Researcher: The target is a barstar (barnase inhibitor) domain-containing protein from Sebaldella.

Target sequence: MKILSYKPREEKYGFILFSAKFGDRWDSIKEEDHIFIYSSDFEHITESVKSIYPFADPETKEIQEFFDACGMNCIPAVEWSKILIDLYKKEYKDIYLQRFIENFCNWIMDKKSDSDEIMIWGTL

Starting minibinder: LLEEVAARADALIERNREDYDDEGFRAMRAELLGKRRSGAISDEDAVKWLRKLDFEAAQAARASKRRKRLSRERQ

In silico complex, binder last:
């Protein structure tokens, strides 16, 4: 599992992201394609993720009310496009933070092009 | 100990492919979290099984809600 980081960390908890197609079962999910982001590094992404809520789940039409930092968040590719736009609009003071955000956005763009959704799971 | 919990989690997942049991998934999740806190299972093992459980619960819930919506639309 690849760690995507802004700063060196000794944190235990964070967020795991992985792509999936609608109807996938866990046995079809490849762990080598997952990324891990420490909680303190993910703080730089959280506001942009929360900005898409509430939204309608494309499969059920149910409104997803909020981002759950302690569970599984199923975010479709179209909502990820909105998150990416929001992340690109922000200014980053620190070159290492800017590179972290660029690396994150590039990973998201790559995965969303070949999947229906990208999950965010909180390890807490 | 982990094998027993894993077998029960797998049985719950399989049983609920057609009929989502929200209370069953929440109870199993609470058990895994409790065993993590007590040290009965490692943090690594807890994270592995909680991720699987939460993914499968989400897929089962979505499948159930989709079936209910389609049933209403067929009248």
């Amino acid at each position: 599992m690849k760690i995507l980081s802004y700063k060196p960390r000794e944190e235990k908890y964070g967020f795991i992201l992985f792509s999936a197609k609608f109807g996938d079962r866990w046995d079809s999910i490849k762990e080598e394609d997952h990324i891990f982001i420490y909680s303190s590094d993910f703080e730089h992404i959280t506001e942009s993720v929360k900005s898409i809520y509430p939204f309608a789940d494309p499969e059920t039409k149910e409104i997803q009310e909020f981002f759950d930092a302690c569970g599984m968040n199923c975010i479709p590719a179209v909502e990820w496009s909105k998150i990416l736009i929001d992340l690109y609009k922000k200014e980053y003071k620190d070159i290492y933070l800017q590179r972290f955000i660029e690396n994150f956005c590039n990973w998201i763009m790559d995965k969303k092009s070949d999947s229906d959704e990208i999950m965010i799971w909180g390890t807490l | 100990l982990l094998e027993e919990v894993a077998a029960r989690a797998d049985a719950l997942i399989e049983r609920n492919r057609e009929d989502y049991d929200d209370e069953g998934f929440r109870a199993m999740r609470a058990e895994l979290l409790g065993k993590r806190r007590s040290g009965a299972i490692s943090d690594e093992d807890a994270v592995k099984w909680l991720r699987k459980l939460d993914f499968e619960a989400a897929q089962a819930a979505r499948a159930s809600k989709r079936r209910k919506r389609l049933s209403r639309e067929r009248q």

Modeller: All structures and binding effects here are computed, not measured.

Researcher: I'm worried R51L+Q59R might wreck binding. Should I be?

Modeller: No, the pair is predicted to enhance it. Both sit in the binder's third helix. L51 gives up arginine's salt bridge to target E31 and its contact with H34, but still rests against I16, F18, W26 and W121, a hydrophobic patch that plausibly suits leucine. R59 keeps glutamine's hydrogen bond to the target's D24 backbone, adds one to the K21 backbone and pairs with E117. Either substitution could be responsible, and both carry forward.

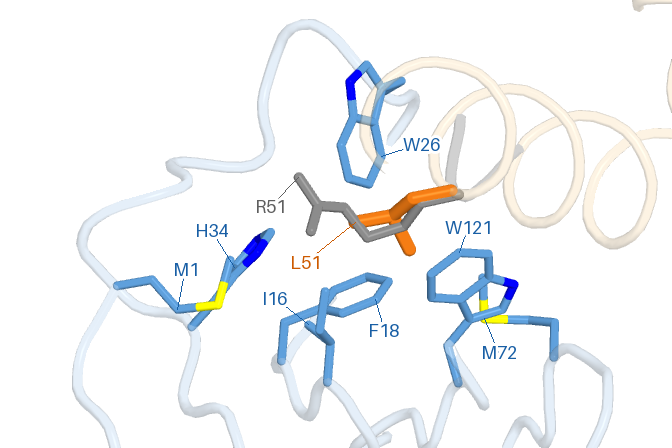
R51L near target I16, F18, W26 and W121, with the old side chain gray, the new one orange and target residues blue. Here and below, any dashes link polar atoms that lie close in one sampled model; the text goes by what most predictions agree on, which may be fewer bonds.

Researcher: Is D43E+L51P something I'd regret ordering?

Modeller: Probably; predicted binding gets worse. Binder E43 retains the salt bridge to target K12, but P51 no longer reaches I16 or F18, and binder V47 loses target W121. Proline also tends to disrupt helices, making it the likelier cause, though this mutant doesn't separate the two.

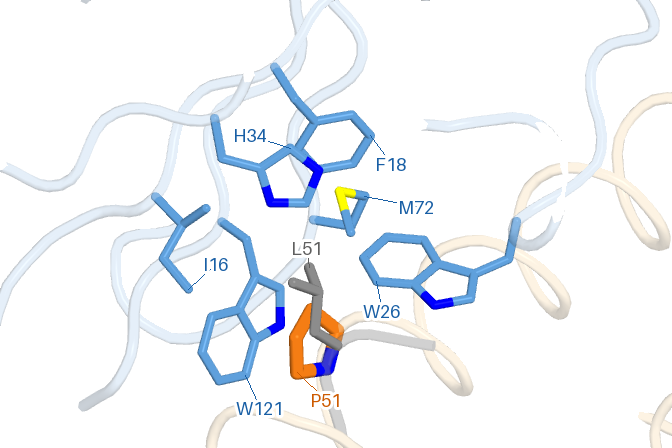
L51P with target I16, F18, W26 and W121.

Researcher: Does R29D+R36W give the target a stronger partner than the best design so far?

Modeller: No, a far weaker one in the predictions. These arginines, in the binder's second helix, hydrogen-bond to the target's backbone: R29 at C70, and R36 at T123 and L124. Neither replacement makes a lasting contact. Long hydrogen-bond donors seem to suit these loops, although I can't apportion the loss.

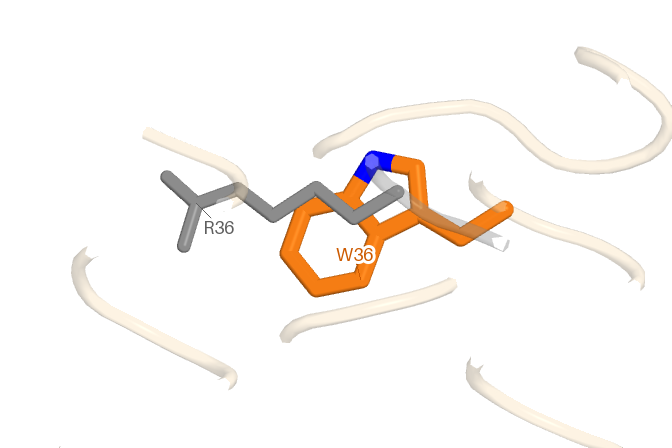
R36W, with the old binder laid onto the new pose and no target residue close enough to draw.

Researcher: What's the binding outcome of L51F?

Modeller: A predicted reduction. Phenylalanine touches everything leucine does and also reaches target H34 and M72, so the contacts alone don't explain it. My inference is that a rigid ring fits this patch less comfortably than a smaller aliphatic side chain.

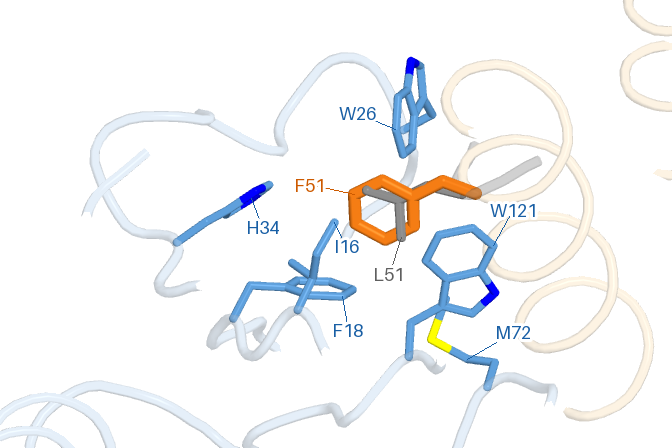
L51F among target I16, F18, W26, H34, M72 and W121.

Researcher: Characterise the binding outcome of D43E alone.

Modeller: Essentially unchanged binding, as modelled. Either acid at this binder position forms the salt bridge with target K12, so the extra length seems unimportant. That points to proline as the problem in D43E+L51P. The binder keeps D43.

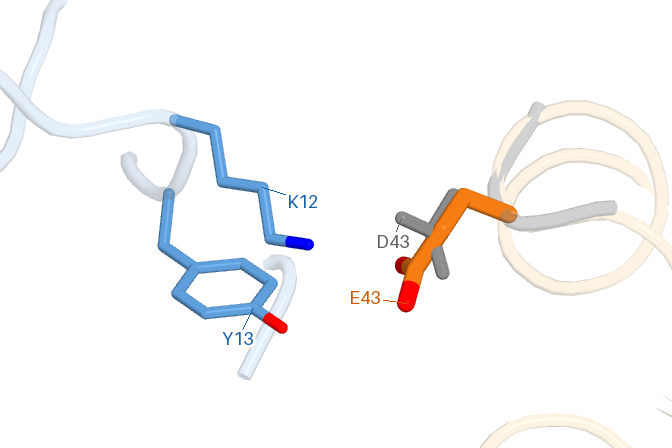
D43E beside target K12 and Y13.

Researcher: Following F55L, how does the binder compare with the best design so far?

Modeller: It is predicted to bind worse. F55, in the binder's third helix, lies against target F18, A20, D24, R25, W26, I29, M72 and M119. Leucine holds on to only F18 and W26. It is still hydrophobic, but probably too small to fill the space the ring occupies.

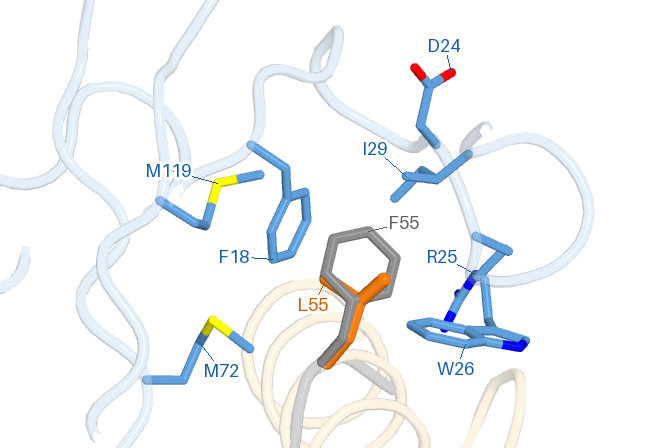
F55L with target F18, D24, R25, W26, I29, M72 and M119.

Researcher: Should I worry that F25Y might damage binding?

Modeller: No, it is expected to improve it. Neither residue at this position in the binder's second helix makes sustained contact with the target, so the contacts offer no explanation. An effect on the binder's own fold is conceivable. Y25 joins L51 and R59 in the best design so far.

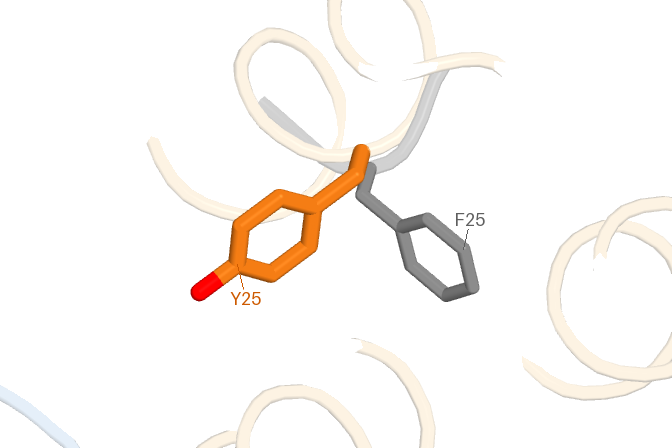
F25Y, with no target residue near enough to draw.

Researcher: Would I regret ordering L51I+R59E, binding-wise?

Modeller: Not really; predicted binding is about the same. Binder I51 meets the same hydrophobic residues as leucine. Binder E59 loses the backbone hydrogen bonds to target K21 and D24 and puts a negative charge near E117. That looks unfavorable, so either R59's contacts are dispensable or isoleucine compensates. Neither substitution is kept.

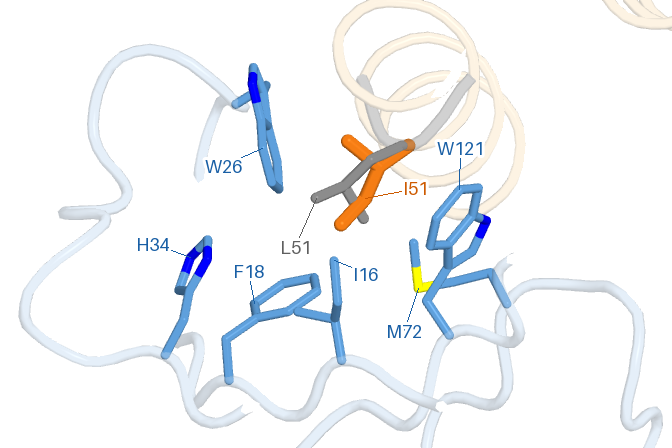
L51I amid target I16, F18, W26 and W121.

Researcher: Could you check whether R37F+K52R makes a stronger partner for the target?

Modeller: It makes a weaker one, by prediction. In the binder's second helix, F37 touches target L124 where arginine had no stable contact. In the third, R52 leans on target W26 just as lysine does. Binder R59 also picks up target F22, so the contacts don't account for the decline.

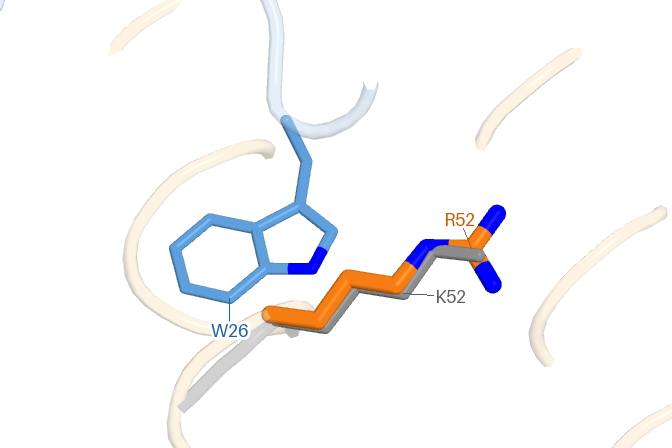
K52R next to target W26.

Researcher: What does R59F+K65E do to binding?

Modeller: It causes a large predicted reduction, and no reliable bound arrangement emerges, so I can't describe new contacts. Phenylalanine cannot reproduce binder R59's polar links to target K21, D24 and E117. Binder K65 pairs with target E62, which a glutamate might repel. Either or both could contribute.

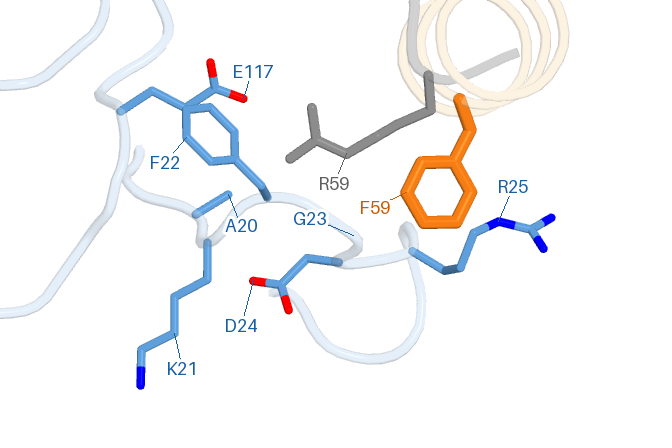
R59F laid onto the earlier design's pose, near target K21, F22, D24 and E117.

Researcher: Characterise the effect of L33Q on binding.

Modeller: Little predicted change. Leucine, in the binder's second helix, only grazes target L124, whereas glutamine hydrogen-bonds to its backbone. Meanwhile binder R59 gains contact with target F22, and binder D43 loses its salt bridge to K12. The gains and losses may cancel, and L33 stays.

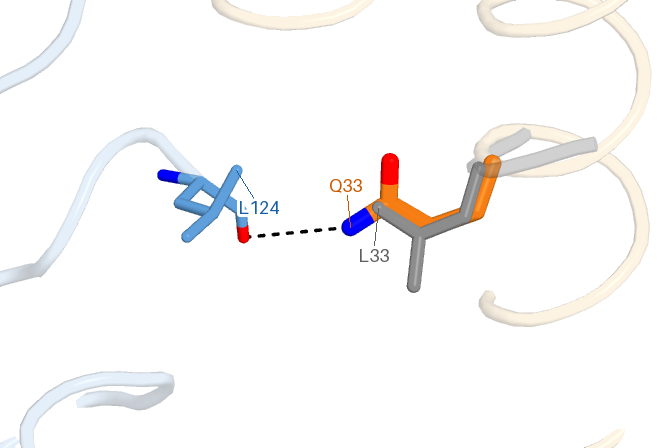
L33Q beside target L124.

Researcher: After K52R+K65L, how does binding compare with the best design so far?

Modeller: It is predicted to be comparable. Binder R52 preserves the contact with target W26. Binder L65 gives up the salt bridge to target E62 but still lies against T60 and E62, which may be enough. Since K52R is tolerated here, R37F becomes the likelier cause of the earlier decline. Neither substitution carries forward.

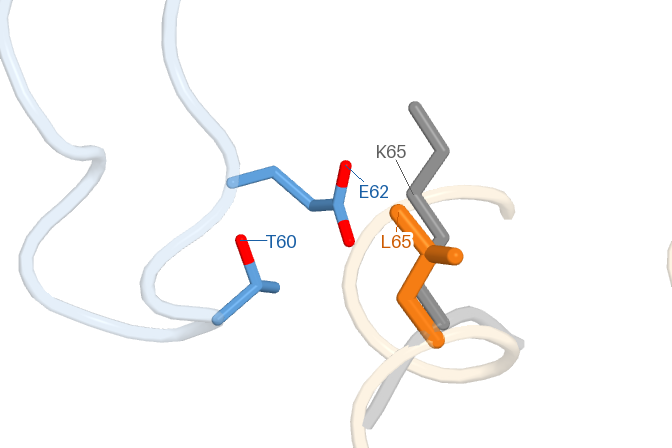
K65L against target T60 and E62.

Researcher: I'm worried D43V+R66K might hurt binding. Should I be?

Modeller: Yes, binding is predicted to worsen greatly. At one end of the interface, binder V43 loses target K12 altogether. Toward the other, binder K66 keeps the salt bridge to target E59 but no longer nestles against E59 and T60. Binder E56 also loses its salt bridge to target R25. The K12 pairing disappears with L33Q at little cost, so its loss alone may not explain this.

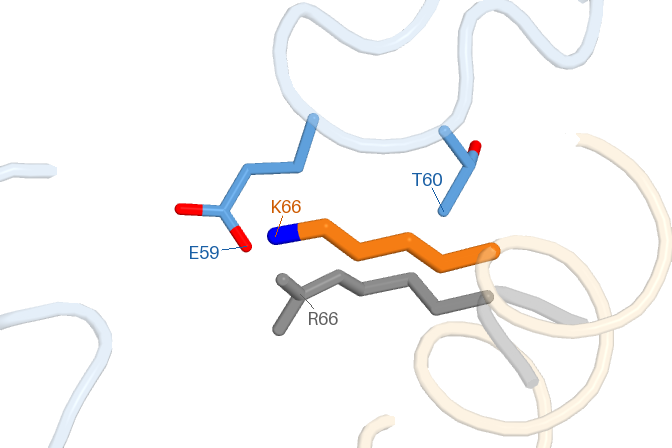
R66K with target E59 and T60.

Researcher: Is V47M an order I'd regret?

Modeller: Not really; modelled binding stays roughly level. In the binder's third helix, methionine keeps valine's contact with target W121 and extends to T123. Either hydrophobic side chain seems adequate, and the extra reach brings no clear benefit. V47 remains.

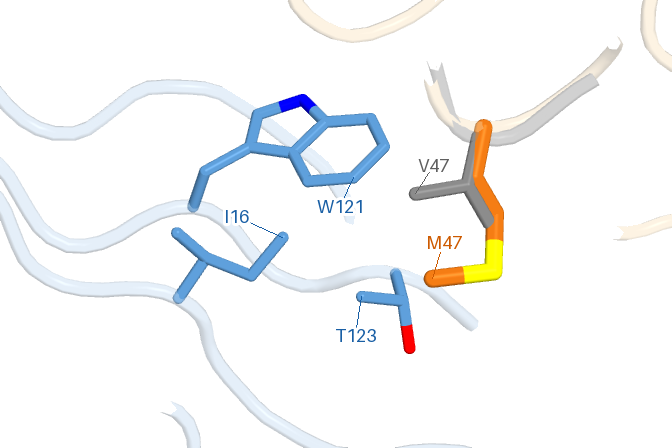
V47M near target I16, W121 and T123.

Researcher: Would R17K+R62Y give the target a stronger partner?

Modeller: No, a much weaker one is predicted, and the binder sits differently. Binder R62 forms salt bridges with target D57 and E117. Tyrosine hydrogen-bonds to E117 but moves onto F18, A20, I29, C74 and M119, overlapping the site binder F55 normally occupies. In the first helix, K17 touches target W26 instead of R25. Losing R62's charge pairing is a plausible cause, but neither substitution is isolated.

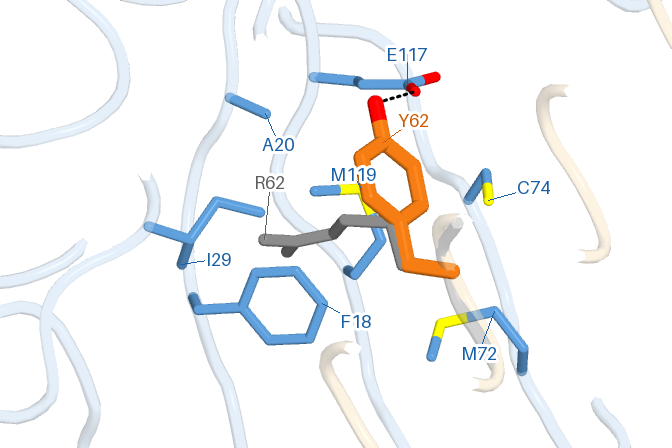
R62Y with target F18, A20, I29, C74, E117 and M119, the old binder laid onto the new pose.

Researcher: What's the binding outcome of K65L by itself?

Modeller: No meaningful predicted shift. Binder L65 again lies along target T60 and E62 without a salt bridge, so that bond appears dispensable. If position 65 contributes to the loss with R59F+K65E, the added negative charge is a likelier reason than the missing positive one. K65 stays.

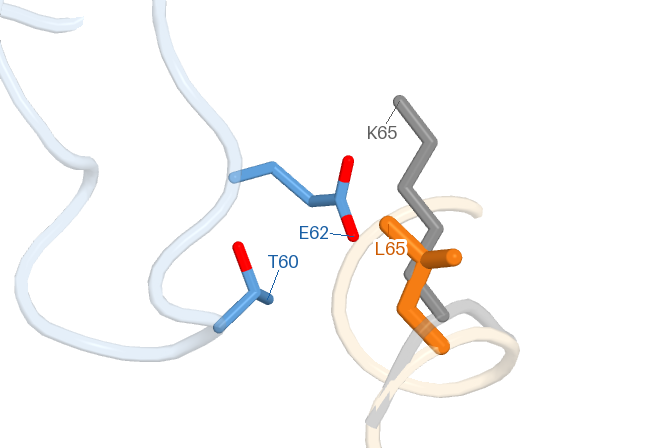
K65L alongside target T60 and E62.

Researcher: Characterise the binding outcome of L51A+D54S.

Modeller: Severely impaired binding, according to the predictions. Binder A51 still touches target F18 and W26 but loses I16 and W121. Binder S54 keeps aspartate's hydrogen bond to W121 but loses M72. Nearby, binder V47 comes away from W121 and F55 from M72. Shrinking both side chains probably leaves the center underfilled, though their shares are unknown.

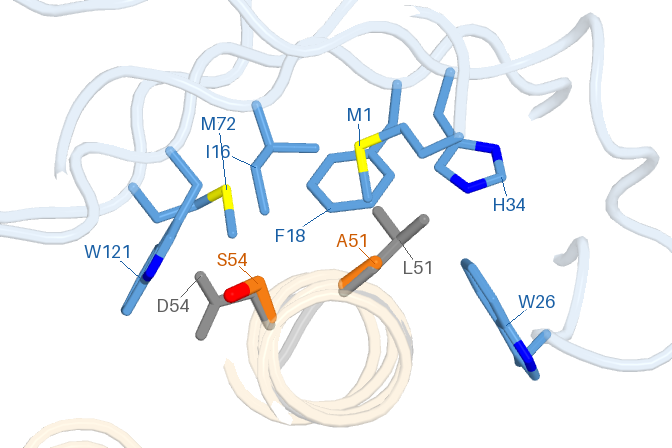
L51A+D54S near target I16, F18, W26, M72 and W121, with the old binder laid onto the new pose.

Researcher: Which design comes out best overall?

Modeller: The one carrying F25Y+R51L+Q59R. It is predicted to bind better than the starting design, and its modelled interface is confident.

Final sequence: LLEEVAARADALIERNREDYDDEGYRAMRAELLGKRRSGAISDEDAVKWLLKLDFEAARAARASKRRKRLSRERQ

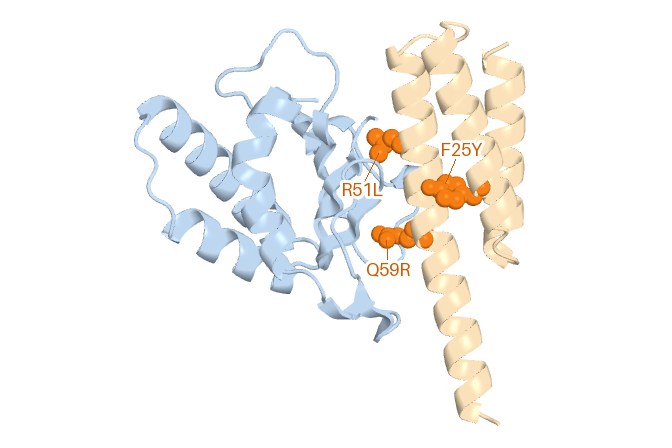
The whole final complex, with the target pale blue, the binder pale orange and side chains that differ from the start as orange spheres.

Researcher: What does this target want from a binder?

Modeller: The predictions favor a helix that fills the hydrophobic surface around target I16, F18, W26, M72 and W121. Binder position 51 does best with a medium aliphatic side chain, leucine or probably isoleucine, while position 55 prefers phenylalanine to leucine. Binder V47, L50 and D54 surround target W121, and methionine also serves at 47.

Around that center, the favored design has binder R29 and R36 bonding to the target's backbone, an acid at 43 facing target K12, and R62 and R66 facing target D57, E117 and E59. Evidence for needing these comes from paired substitutions, so their individual importance is uncertain. Binder R59 is retained, though glutamate is tolerated alongside I51, and position 65 accepts lysine or leucine. Tyrosine is favored at binder position 25 for reasons the contacts don't reveal.

The predictions argue against proline or phenylalanine at 51, shrinking the central side chains, and the paired swaps that replace peripheral arginines with aromatic residues. They also caution against choosing a substitution just because it touches more of the target.